# Swap by Swap: A Nanobody against a MalT-like TPR Protein

Our target is a MalT-like TPR region domain-containing protein from the Terrabacteria group.

Target sequence: MAHASRFHWGEVGTPLHFLRGEWQIARAYALAGMGESALYHARHCLSMCESENIGDFDLAFAHEAMARAYQVLGDETQKQVHLKEALAAAETIAKQENKDYLLSELQSIFDRQ

Starting nanobody, the first parent sequence, numbered straight along the chain: QVQLVESGGGLVQAGGSLRLSCAASGFTIRKNIIYWYRQAPGKEREWVAAIIVEEDFEEYADSVKGRFTISRDNAKNTVYLQMNSLKPEDTAVYYCYVYIKRPYWGQGTQVTVSA

This is the structural model for those sequences.
């Protein structure tokens, strides 16, 4: 499980499983500097959240993935739209450890090393 | 070492205003996302506001939109929370927070809003 150590993945073969897999792929492409590929998979995460009525943790990360992809692409306007949505969705995350994880990923978008 | 110190809390009547400060040391606020949280007695901590200084980006929880304004002074390495039109429901300990390789919380400052 790619990021299971701090929280549980959903059940295998569920919309959550596919969504979280797409998130990991989007993140990998973004870290490789491949903004268009990152955006494709990030959009899929977000679309799955919307179609399956998934909120909270997974919705926040879908928007984080969108913002990360737009950062790579240099689209400041769309990046800020999705930062806003990520923070709004994160408001409902119950466990602070899960919020901290989201906030750490948001912070990493702006690390300029 | 990373440190956050809140100040400016106090007792105020409903409808009043307070300005909180979060003085940061050991890192530069300019390159980080700084958050305000609050915790009312017997309740879970809740997010209030965030600022990404370098992006001129600010966002607020729905419960405080239009009443609270987050801002900063880069020269003083300090973030502020201006709280207007205060309600008894705003009574809480207010914390600032930053994530730099790990979470850092301030000690908190008490805000009490009397009816």
């Amino acid at each position: 499980m790619a990021h299971a150590s701090r929280f549980h993945w959903g059940e295998v073969g569920t919309p959550l499983h596919f969504l979280r897999g797409e998130w990991q792929i989007a993140r990998a492409y973004a870290l490789a500097g491949m903004g268009e590929s990152a955006l494709y998979h990030a959009r899929h995460c977000l679309s799955m959240c919307e179609s399956e009525n998934i909120g909270d943790f997974d919705l926040a990360f879908a928007h984080e993935a969108m913002a990360r992809a737009y950062q790579v692409l240099g689209d400041e306007t769309q990046k800020q739209v999705h930062l806003k949505e990520a923070l709004a969705a994160a408001e409902t995350i119950a466990k602070q450890e899960n919020k901290d994880y989201l906030l750490s990923e948001l912070q990493s978008i702006f690390d300029r090393q | 070492q990373v440190q956050l110190v809140e100040s400016g809390g106090g007792l105020v009547q409903a409808g009043g205003s307070l300005r909180l400060s979060c003085a940061a040391s050991g890192f530069t606020i300019r390159k980080n996302i700084i958050y305000w949280y609050r915790q009312a007695p017997g309740k879970e901590r809740e997010w209030v506001a965030a600022i990404i200084v370098e992006e001129d980006f600010e966002e607020y929880a729905d419960s405080v939109k239009g009443r609270f304004t987050i801002s900063r002074d880069n020269a003083k390495n300090t973030v502020y929370l201006q709280m207007n039109s205060l309600k008894p429901e705003d009574t809480a300990v207010y914390y600032c927070y930053v994530y730099i390789k790990r979470p850092y919380w301030g000690q908190g400052t008490q805000v009490t809003v009397s009816a």

Every structure and outcome here was computed, not measured: likely, but unverified.

## E59D

The first step took E59, in the second binding loop (CDR2), to aspartate. In the parent sequence, E59 lay against the target's K84.

With E59D, the binder's engagement with the target would likely be badly impaired, so E59 stayed. The model no longer settled on a believable pose. Aspartate keeps the negative charge but is shorter, so it probably reached K84 less well.

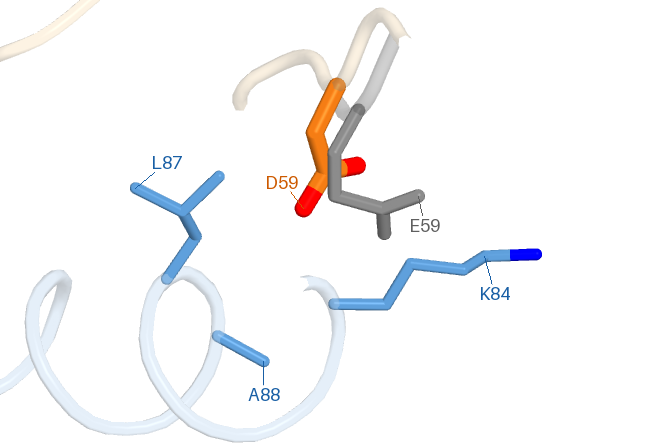
E59D, with the old side chain in gray, the new one in orange and target residues K84, L87 and A88 in blue. Dashes in these pictures mark polar contacts in a single prediction; the text counts only contacts that most of the models share.

## I33N/Y99L

Next came two swaps together. I33, in CDR1, sat against the target's L106, Q107 and F110, and its backbone hydrogen-bonded to Q107. Y99, in CDR3, rested on S104.

On this prediction, I33N/Y99L would make binding much weaker, and the parent sequence was unchanged. Neither new residue could be placed with confidence. Asparagine is polar, a likely poor match for L106 and F110, though the pair can't tell us which swap did the harm.

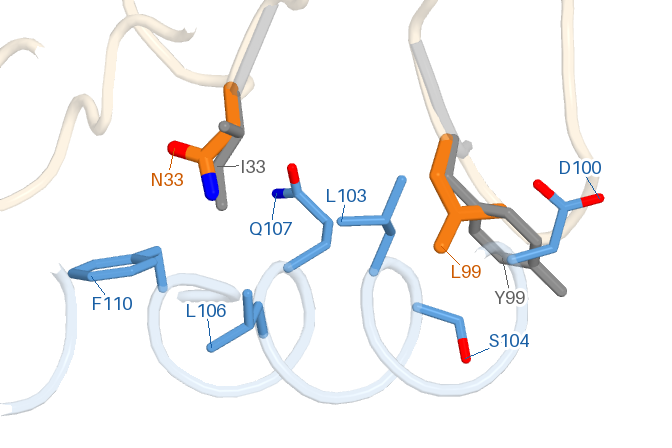
I33N/Y99L laid onto the parent's pose, with target residues D100, L103, S104, L106, Q107 and F110.

## Y35F/Y97L

Here Y35, in CDR1, touched the target's L103. Y97, in CDR3, touched L103 as well as D100, and hydrogen-bonded to D100.

Owing to Y35F/Y97L, the complex was predicted to weaken severely, and both tyrosines were kept. No dependable arrangement emerged. Leucine can't make a side-chain hydrogen bond, so losing the one to D100 may have mattered. The blame still can't be divided between the two.

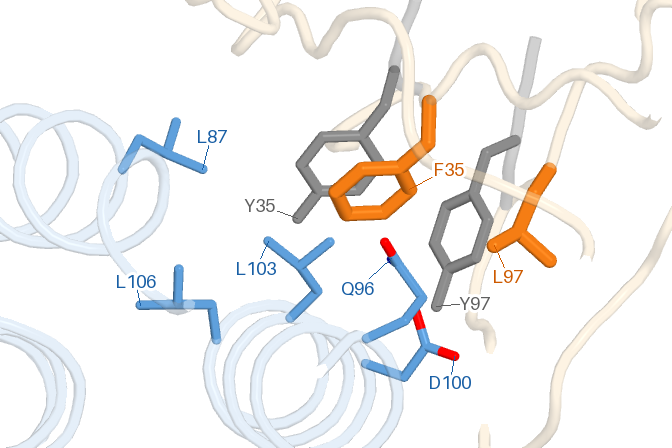
Y35F/Y97L, with target residues L87, Q96, D100, L103 and L106.

## Y35M

This step changed Y35 alone, the CDR1 tyrosine against the target's L103, and made it methionine.

If the binder took on Y35M, its engagement with the target would likely be badly impaired. The parent sequence carried on with Y35. The model lost its grip on the pose, and the contacts don't really say why: methionine is nonpolar too, and could in principle still have met a leucine.

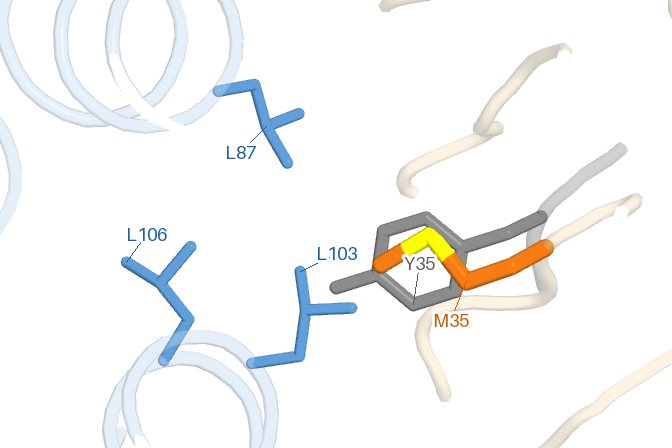
Y35M, with target residues L87, L103 and L106.

## I33S/F57D

Back to I33, with its contacts to the target's L106, Q107 and F110, now paired with F57 in CDR2. That phenylalanine lay across Q80, L83, K84 and L87.

On this prediction, I33S/F57D would make binding far weaker, and neither swap was carried forward. The binding arrangement became uncertain. Both new side chains are polar, and aspartate is charged as well, which probably suits L83 and L87 poorly. The two effects weren't separated.

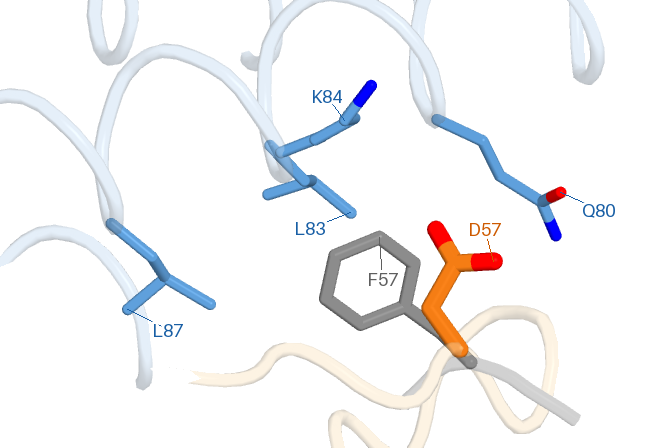
F57D laid onto the parent's pose, with target residues Q80, L83, K84 and L87.

## Y99A/P103M

Both of these positions are in CDR3. Y99 touched the target's S104, and P103 touched D100.

Owing to Y99A/P103M, the complex was predicted to weaken greatly, so the parent sequence held. Again there was no pose to trust. The two contacts at stake were modest, and they don't explain so large a drop, nor which swap caused it.

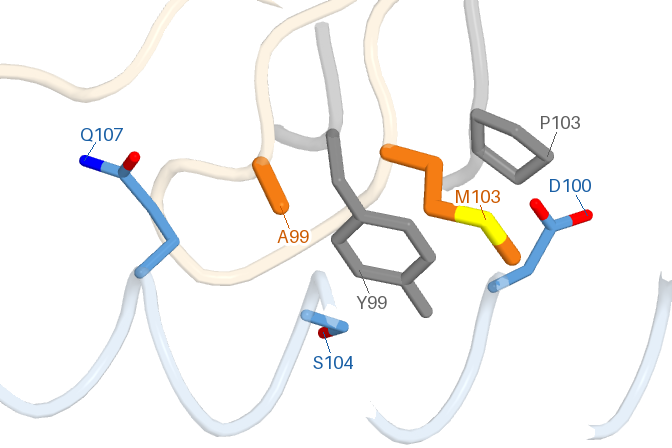
Y99A/P103M, with target residues D100, S104 and Q107.

## F57Y/Y97K

F57, over the target's Q80, L83, K84 and L87, became tyrosine. Y97, with its hydrogen bond to D100 and its contact with L103, became lysine.

If the binder took on F57Y/Y97K, its engagement with the target would likely be badly impaired. Both old residues stayed, since the model couldn't dock the variant convincingly. Lysine's positive charge could have suited D100, but it has no aromatic ring to lay against L103, and that may have counted. F57Y remains a possible culprit too.

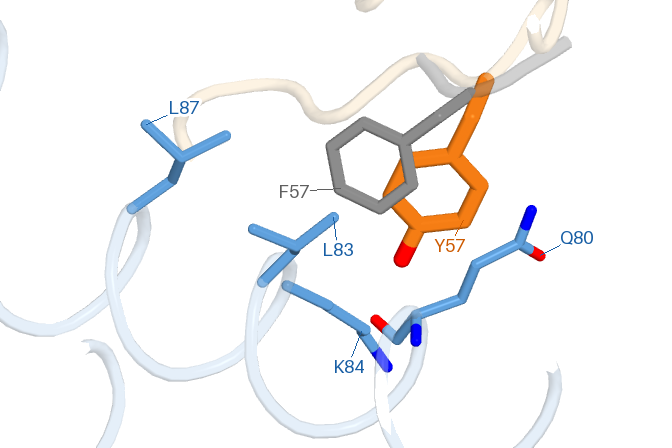
F57Y, from the F57Y/Y97K step, laid onto the parent's pose, with target residues Q80, L83, K84 and L87.

## K31R/N32Y

Now two neighbors in CDR1. The backbone of K31 hydrogen-bonded to the target's Q107, and N32 made its own hydrogen bond to the same residue.

On this prediction, K31R/N32Y would make binding much stronger, and the pair became part of the parent sequence. R31 kept the backbone bond to Q107, added a side-chain hydrogen bond to the backbone of F110, and lay against R112 despite their like charges. Y32 traded its predecessor's hydrogen bond for a broader contact with Q107. Elsewhere, Y35 now reached L87. Larger side chains offering more contact are a likely reason, but the pair must share the credit.

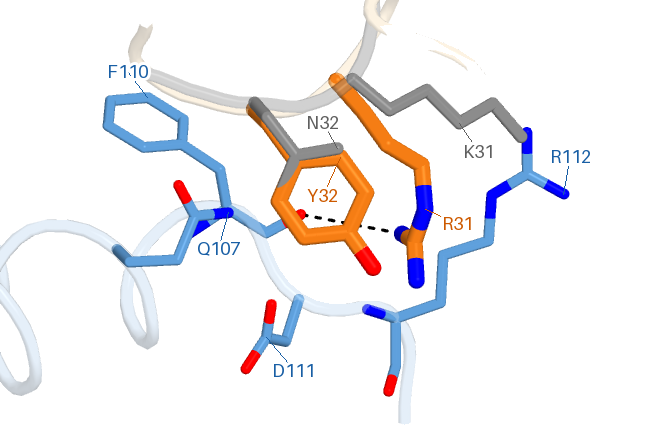
K31R/N32Y, with target residues Q107, F110, D111 and R112.

## F57Y/Y97R

In the new parent sequence, F57 touched the target's Q80, L83 and L87. Y97 still hydrogen-bonded to D100 and rested on L103. This step made them tyrosine and arginine.

Owing to F57Y/Y97R, the complex was predicted to weaken severely, and the parent sequence kept F57 and Y97. The modelled interface came apart into uncertainty. Arginine, like lysine, brings a positive charge toward D100 but no aromatic ring for L103. That fits the earlier result, though F57Y was present both times.

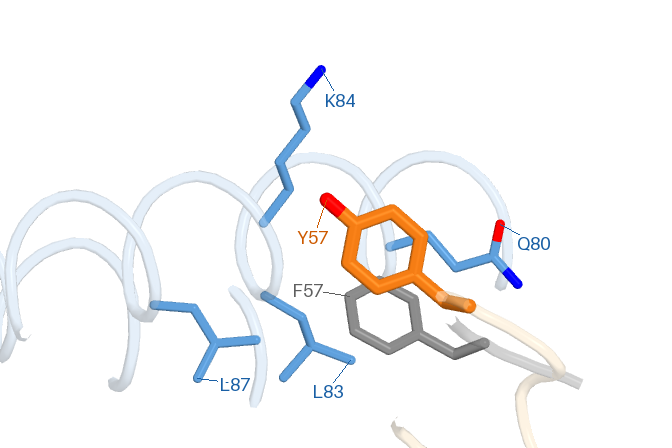
F57Y, from the F57Y/Y97R step, with target residues Q80, L83, K84 and L87.

## E55I

A single swap in CDR2. E55 formed a salt bridge with the target's K79, hydrogen-bonded to Q80 through its backbone and touched F110. It also sat near E76, a like charge.

If the binder took on E55I, its engagement with the target would likely be badly impaired, so the glutamate was retained. No credible pose came back. Isoleucine could suit F110, but it has no charge to offer K79, and that is the likeliest loss.

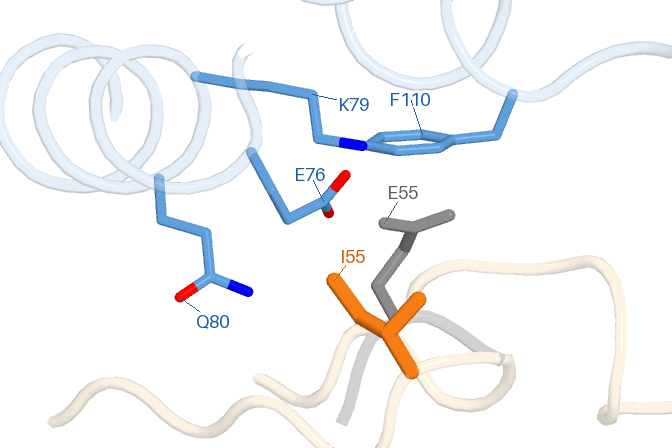
E55I laid onto the parent's pose, with target residues E76, K79, Q80 and F110.

## E55S/F57L

E55, with its salt bridge to the target's K79, was swapped again, this time alongside F57, which lay on Q80, L83 and L87.

On this prediction, E55S/F57L would make binding far weaker, and it was not adopted. Here we could see a pose. S55 and L57 both touched only Q80. Y37 gained a hydrogen bond to Q96, I52 newly met L83 and L87, and K65 moved away from the like charge of K84. Those gains apparently didn't make up for the losses, of which the salt bridge to K79 is the clearest.

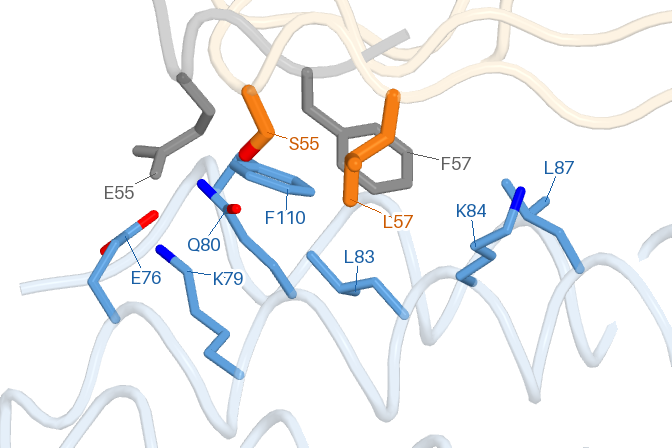
E55S/F57L, with target residues E76, K79, Q80, L83, K84, L87 and F110.

## Y99S

Y99, the CDR3 tyrosine resting on the target's S104, became serine, with nothing else altered.

Owing to Y99S, the complex was predicted to strengthen, plainly if not hugely, and S99 entered the parent sequence. The new side chain made only light contact with L103, S104 and Q107. A small polar group may sit more easily beside S104 and Q107, but contacts this slight don't fully explain the gain.

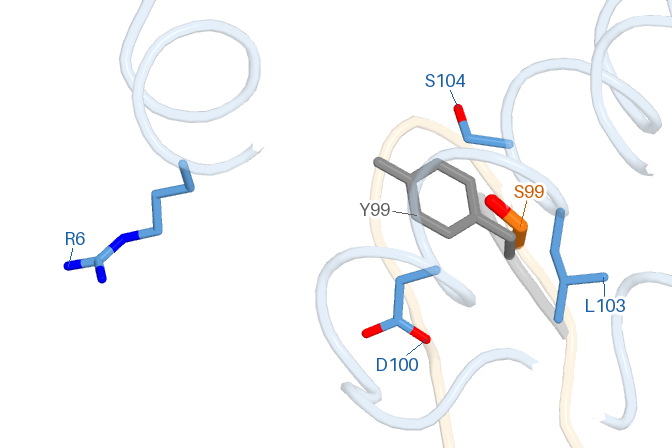
Y99S, with target residues R6, D100, L103 and S104.

## R31L/E59D

R31's steady contact in this parent sequence was its backbone hydrogen bond to the target's Q107. E59 lay against K84. They became leucine and aspartate.

If the binder took on R31L/E59D, its engagement with the target would likely be badly impaired, and the parent sequence stood. The model found no arrangement it could support. E59D had done similar damage alone, so the shorter acid near K84 may be enough to explain this. What R31L did remains open.

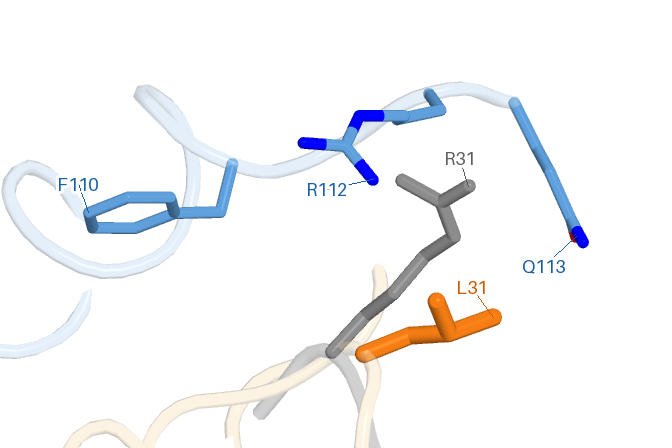
R31L, from the R31L/E59D step, with target residues F110, R112 and Q113.

## I52V/E54I

Both positions are in CDR2. I52 touched the target's F110, while E54 had no steady contact with the target.

On this prediction, I52V/E54I would make binding stronger, a plain gain, and both swaps joined the parent sequence. V52 stayed on F110, and I54 came lightly up to it. E55's hydrogen bond to Q80 passed from its backbone to its side chain, while F57 let go of L87. Putting a nonpolar residue near F110 in place of a charged one probably helped, but the two swaps were never tested apart.

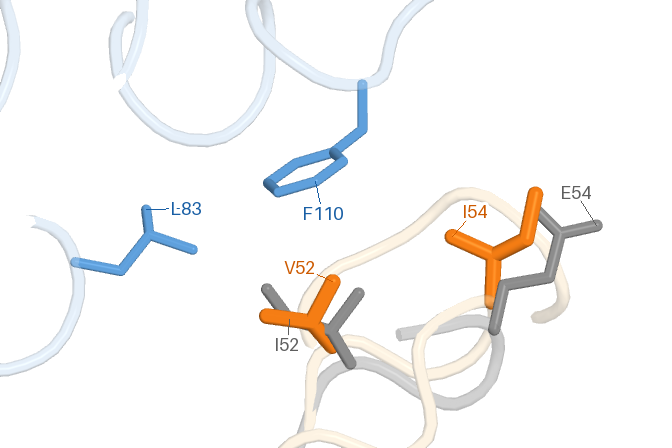
I52V/E54I, with target residues L83 and F110.

## Y32R/E55S

Y32 lay against the target's Q107. E55 held K79 in a salt bridge, hydrogen-bonded to Q80 and touched F110.

Owing to Y32R/E55S, the complex was predicted to weaken severely, so Y32 and E55 remained. The pose could no longer be trusted. Serine has no charge to pair with K79, which again looks like the simplest reason, although Y32R may have added to the trouble.

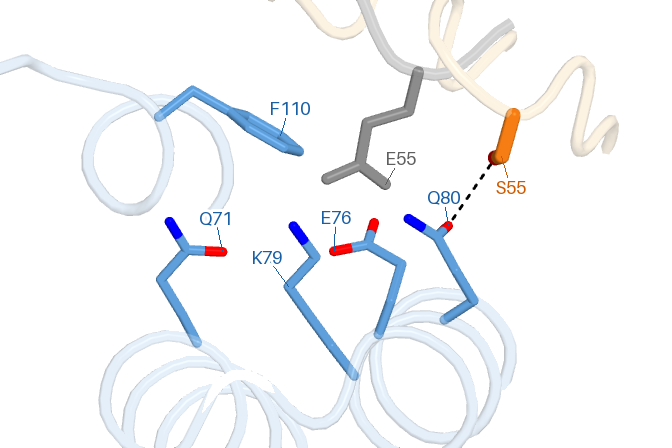
E55S, from the Y32R/E55S step, with target residues Q71, E76, K79, Q80 and F110.

## Y35V/F57L

Y35 now touched the target's L87 and L103, and F57 touched Q80 and L83. Both received smaller nonpolar side chains.

If the binder took on Y35V/F57L, its engagement with the target would likely be preserved. With no clear gain, the parent sequence wasn't replaced. V35 kept L103, and L57 met L83 and K84. Y37 picked up Q96, with a hydrogen bond, and W47 picked up A90. In exchange, R31 lost R112, I33 lost F110 and E59 lost K84. Nonpolar contact with the leucines survived, which may be why the balance held.

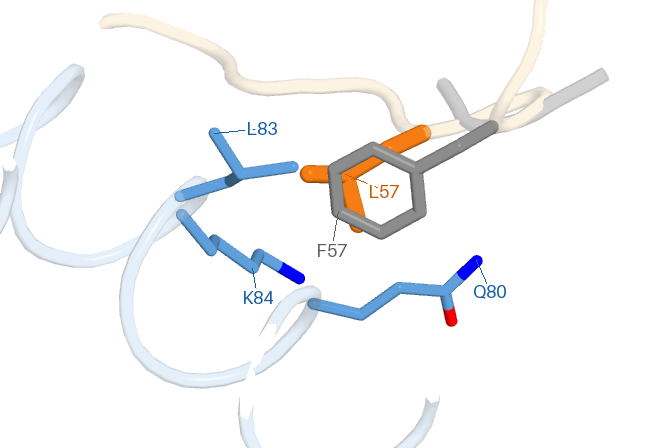
F57L, from the Y35V/F57L step, with target residues Q80, L83 and K84.

## E55S/F57L, in the updated parent

The earlier pair returned in a changed background. E55 still had its salt bridge to the target's K79, its hydrogen bond to Q80 and its contact with F110. F57 lay on Q80 and L83.

On this prediction, E55S/F57L would make binding much weaker, and it was set aside again. S55 kept a hydrogen bond to Q80 but lost K79 and F110. L57 touched only K84, E59 lost K84, and D62 came near the like charge of E91. F57L had just been tolerated beside Y35V, so suspicion leans toward E55S and its missing charge, without proof.

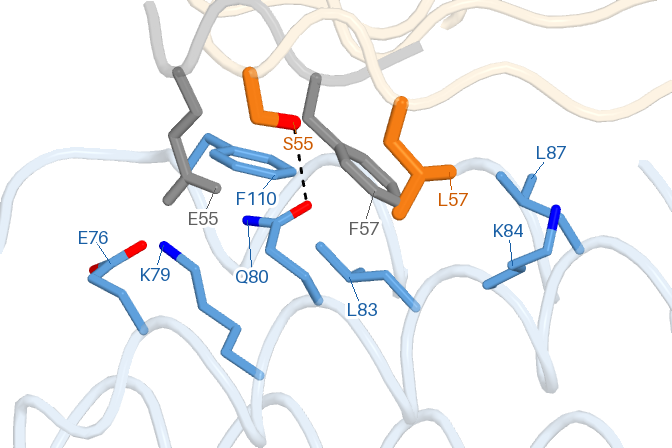
E55S/F57L in the updated parent, with target residues E76, K79, Q80, L83, K84, L87 and F110.

## R30D/E55S

R30, in CDR1, had no steady contact with the target. Its partner was E55, with the same links to K79, Q80 and F110.

Owing to R30D/E55S, the complex was predicted to weaken greatly, and the parent sequence kept both residues. D30 still touched nothing steadily, S55 held only its hydrogen bond to Q80, and the whole binder shifted on the target. Losing the charge opposite K79 is once more the plain inference, though R30D can't be cleared.

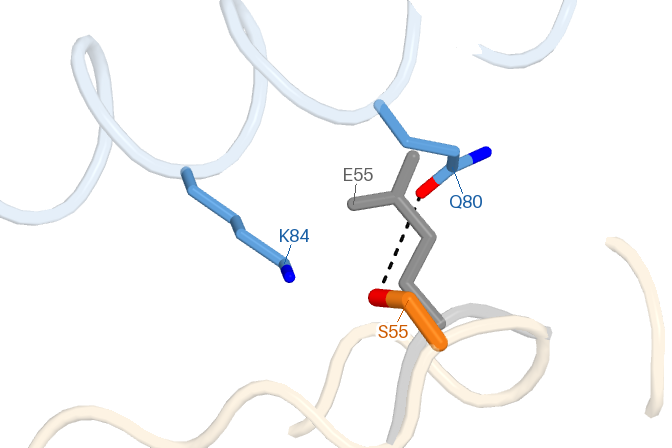
E55S, from the R30D/E55S step, with the old binder laid onto the new pose and target residues Q80 and K84.

## E58Q

E58, in CDR2, had no steady contact with the target. This step exchanged it for glutamine, alone.

If the binder took on E58Q, its engagement with the target would likely be preserved, and E58 stayed, as nothing was gained. Q58 made no steady contact either. A residue this far from the target probably has little direct say in binding.

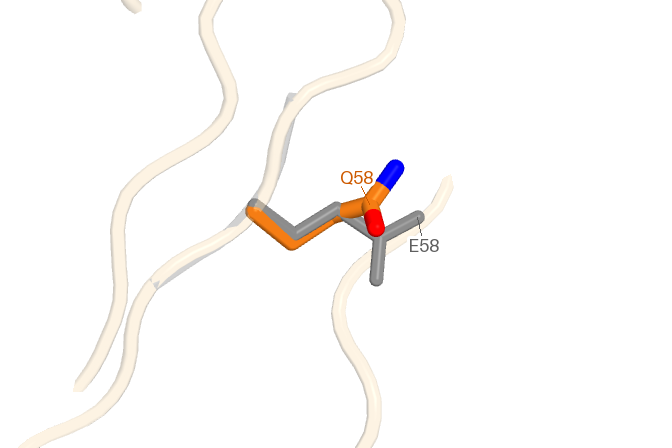
E58Q, where no target residue is close enough to be drawn.

## The design we ended with

The best design was therefore the parent sequence left after I52V/E54I. It carries K31R, N32Y, I52V, E54I and Y99S, and its binding is predicted to be far stronger than the starting nanobody's.

Final sequence: QVQLVESGGGLVQAGGSLRLSCAASGFTIRRYIIYWYRQAPGKEREWVAAIVVIEDFEEYADSVKGRFTISRDNAKNTVYLQMNSLKPEDTAVYYCYVSIKRPYWGQGTQVTVSA

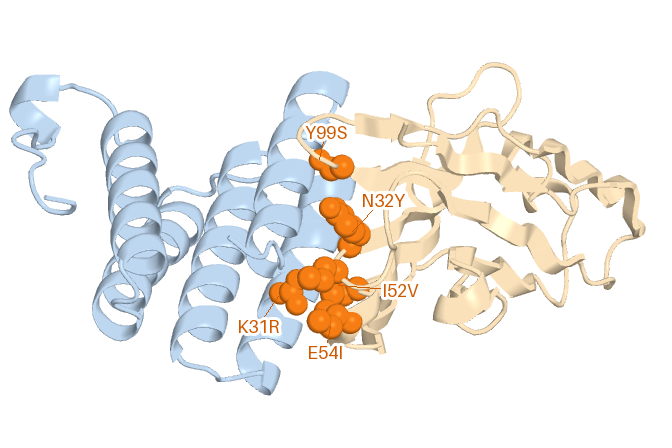
The whole final complex, with the target in pale blue, the binder in pale orange and the side chains that differ from the start as orange spheres.

## What this target wants from a binder

The predictions favor a binder that covers a greasy strip on the target, L83, L87, L103, L106 and F110, while answering the charged and polar residues around it.

E55 has the strongest case. It pairs with K79, and isoleucine alone or serine in company always came out far worse, so keep the glutamate. Keep E59 as well, near K84: even aspartate, with the same charge, failed alone.

For the greasy strip, I33 should probably stay nonpolar, since asparagine and serine both failed, though never alone. At F57, leucine was tolerated once, beside Y35V. Aspartate and tyrosine appeared only in failing pairs. Y35 is less clear: methionine failed alone, yet valine held up beside F57L in a later parent. Y97 is best left as tyrosine, which serves both D100 and L103. Leucine, lysine and arginine all failed there, always with a partner.

At the edges, R31 and Y32 are favored together around Q107, F110 and R112, and V52 and I54 together near F110. Serine at 99 earned its place alone. P103 is unresolved, having changed only alongside Y99A.

Avoid, above all, removing the negative charge at E55 or shortening E59. Be wary of placing polar groups against the leucines and F110. Position 58 looks free to vary, but E58Q brought no predicted gain.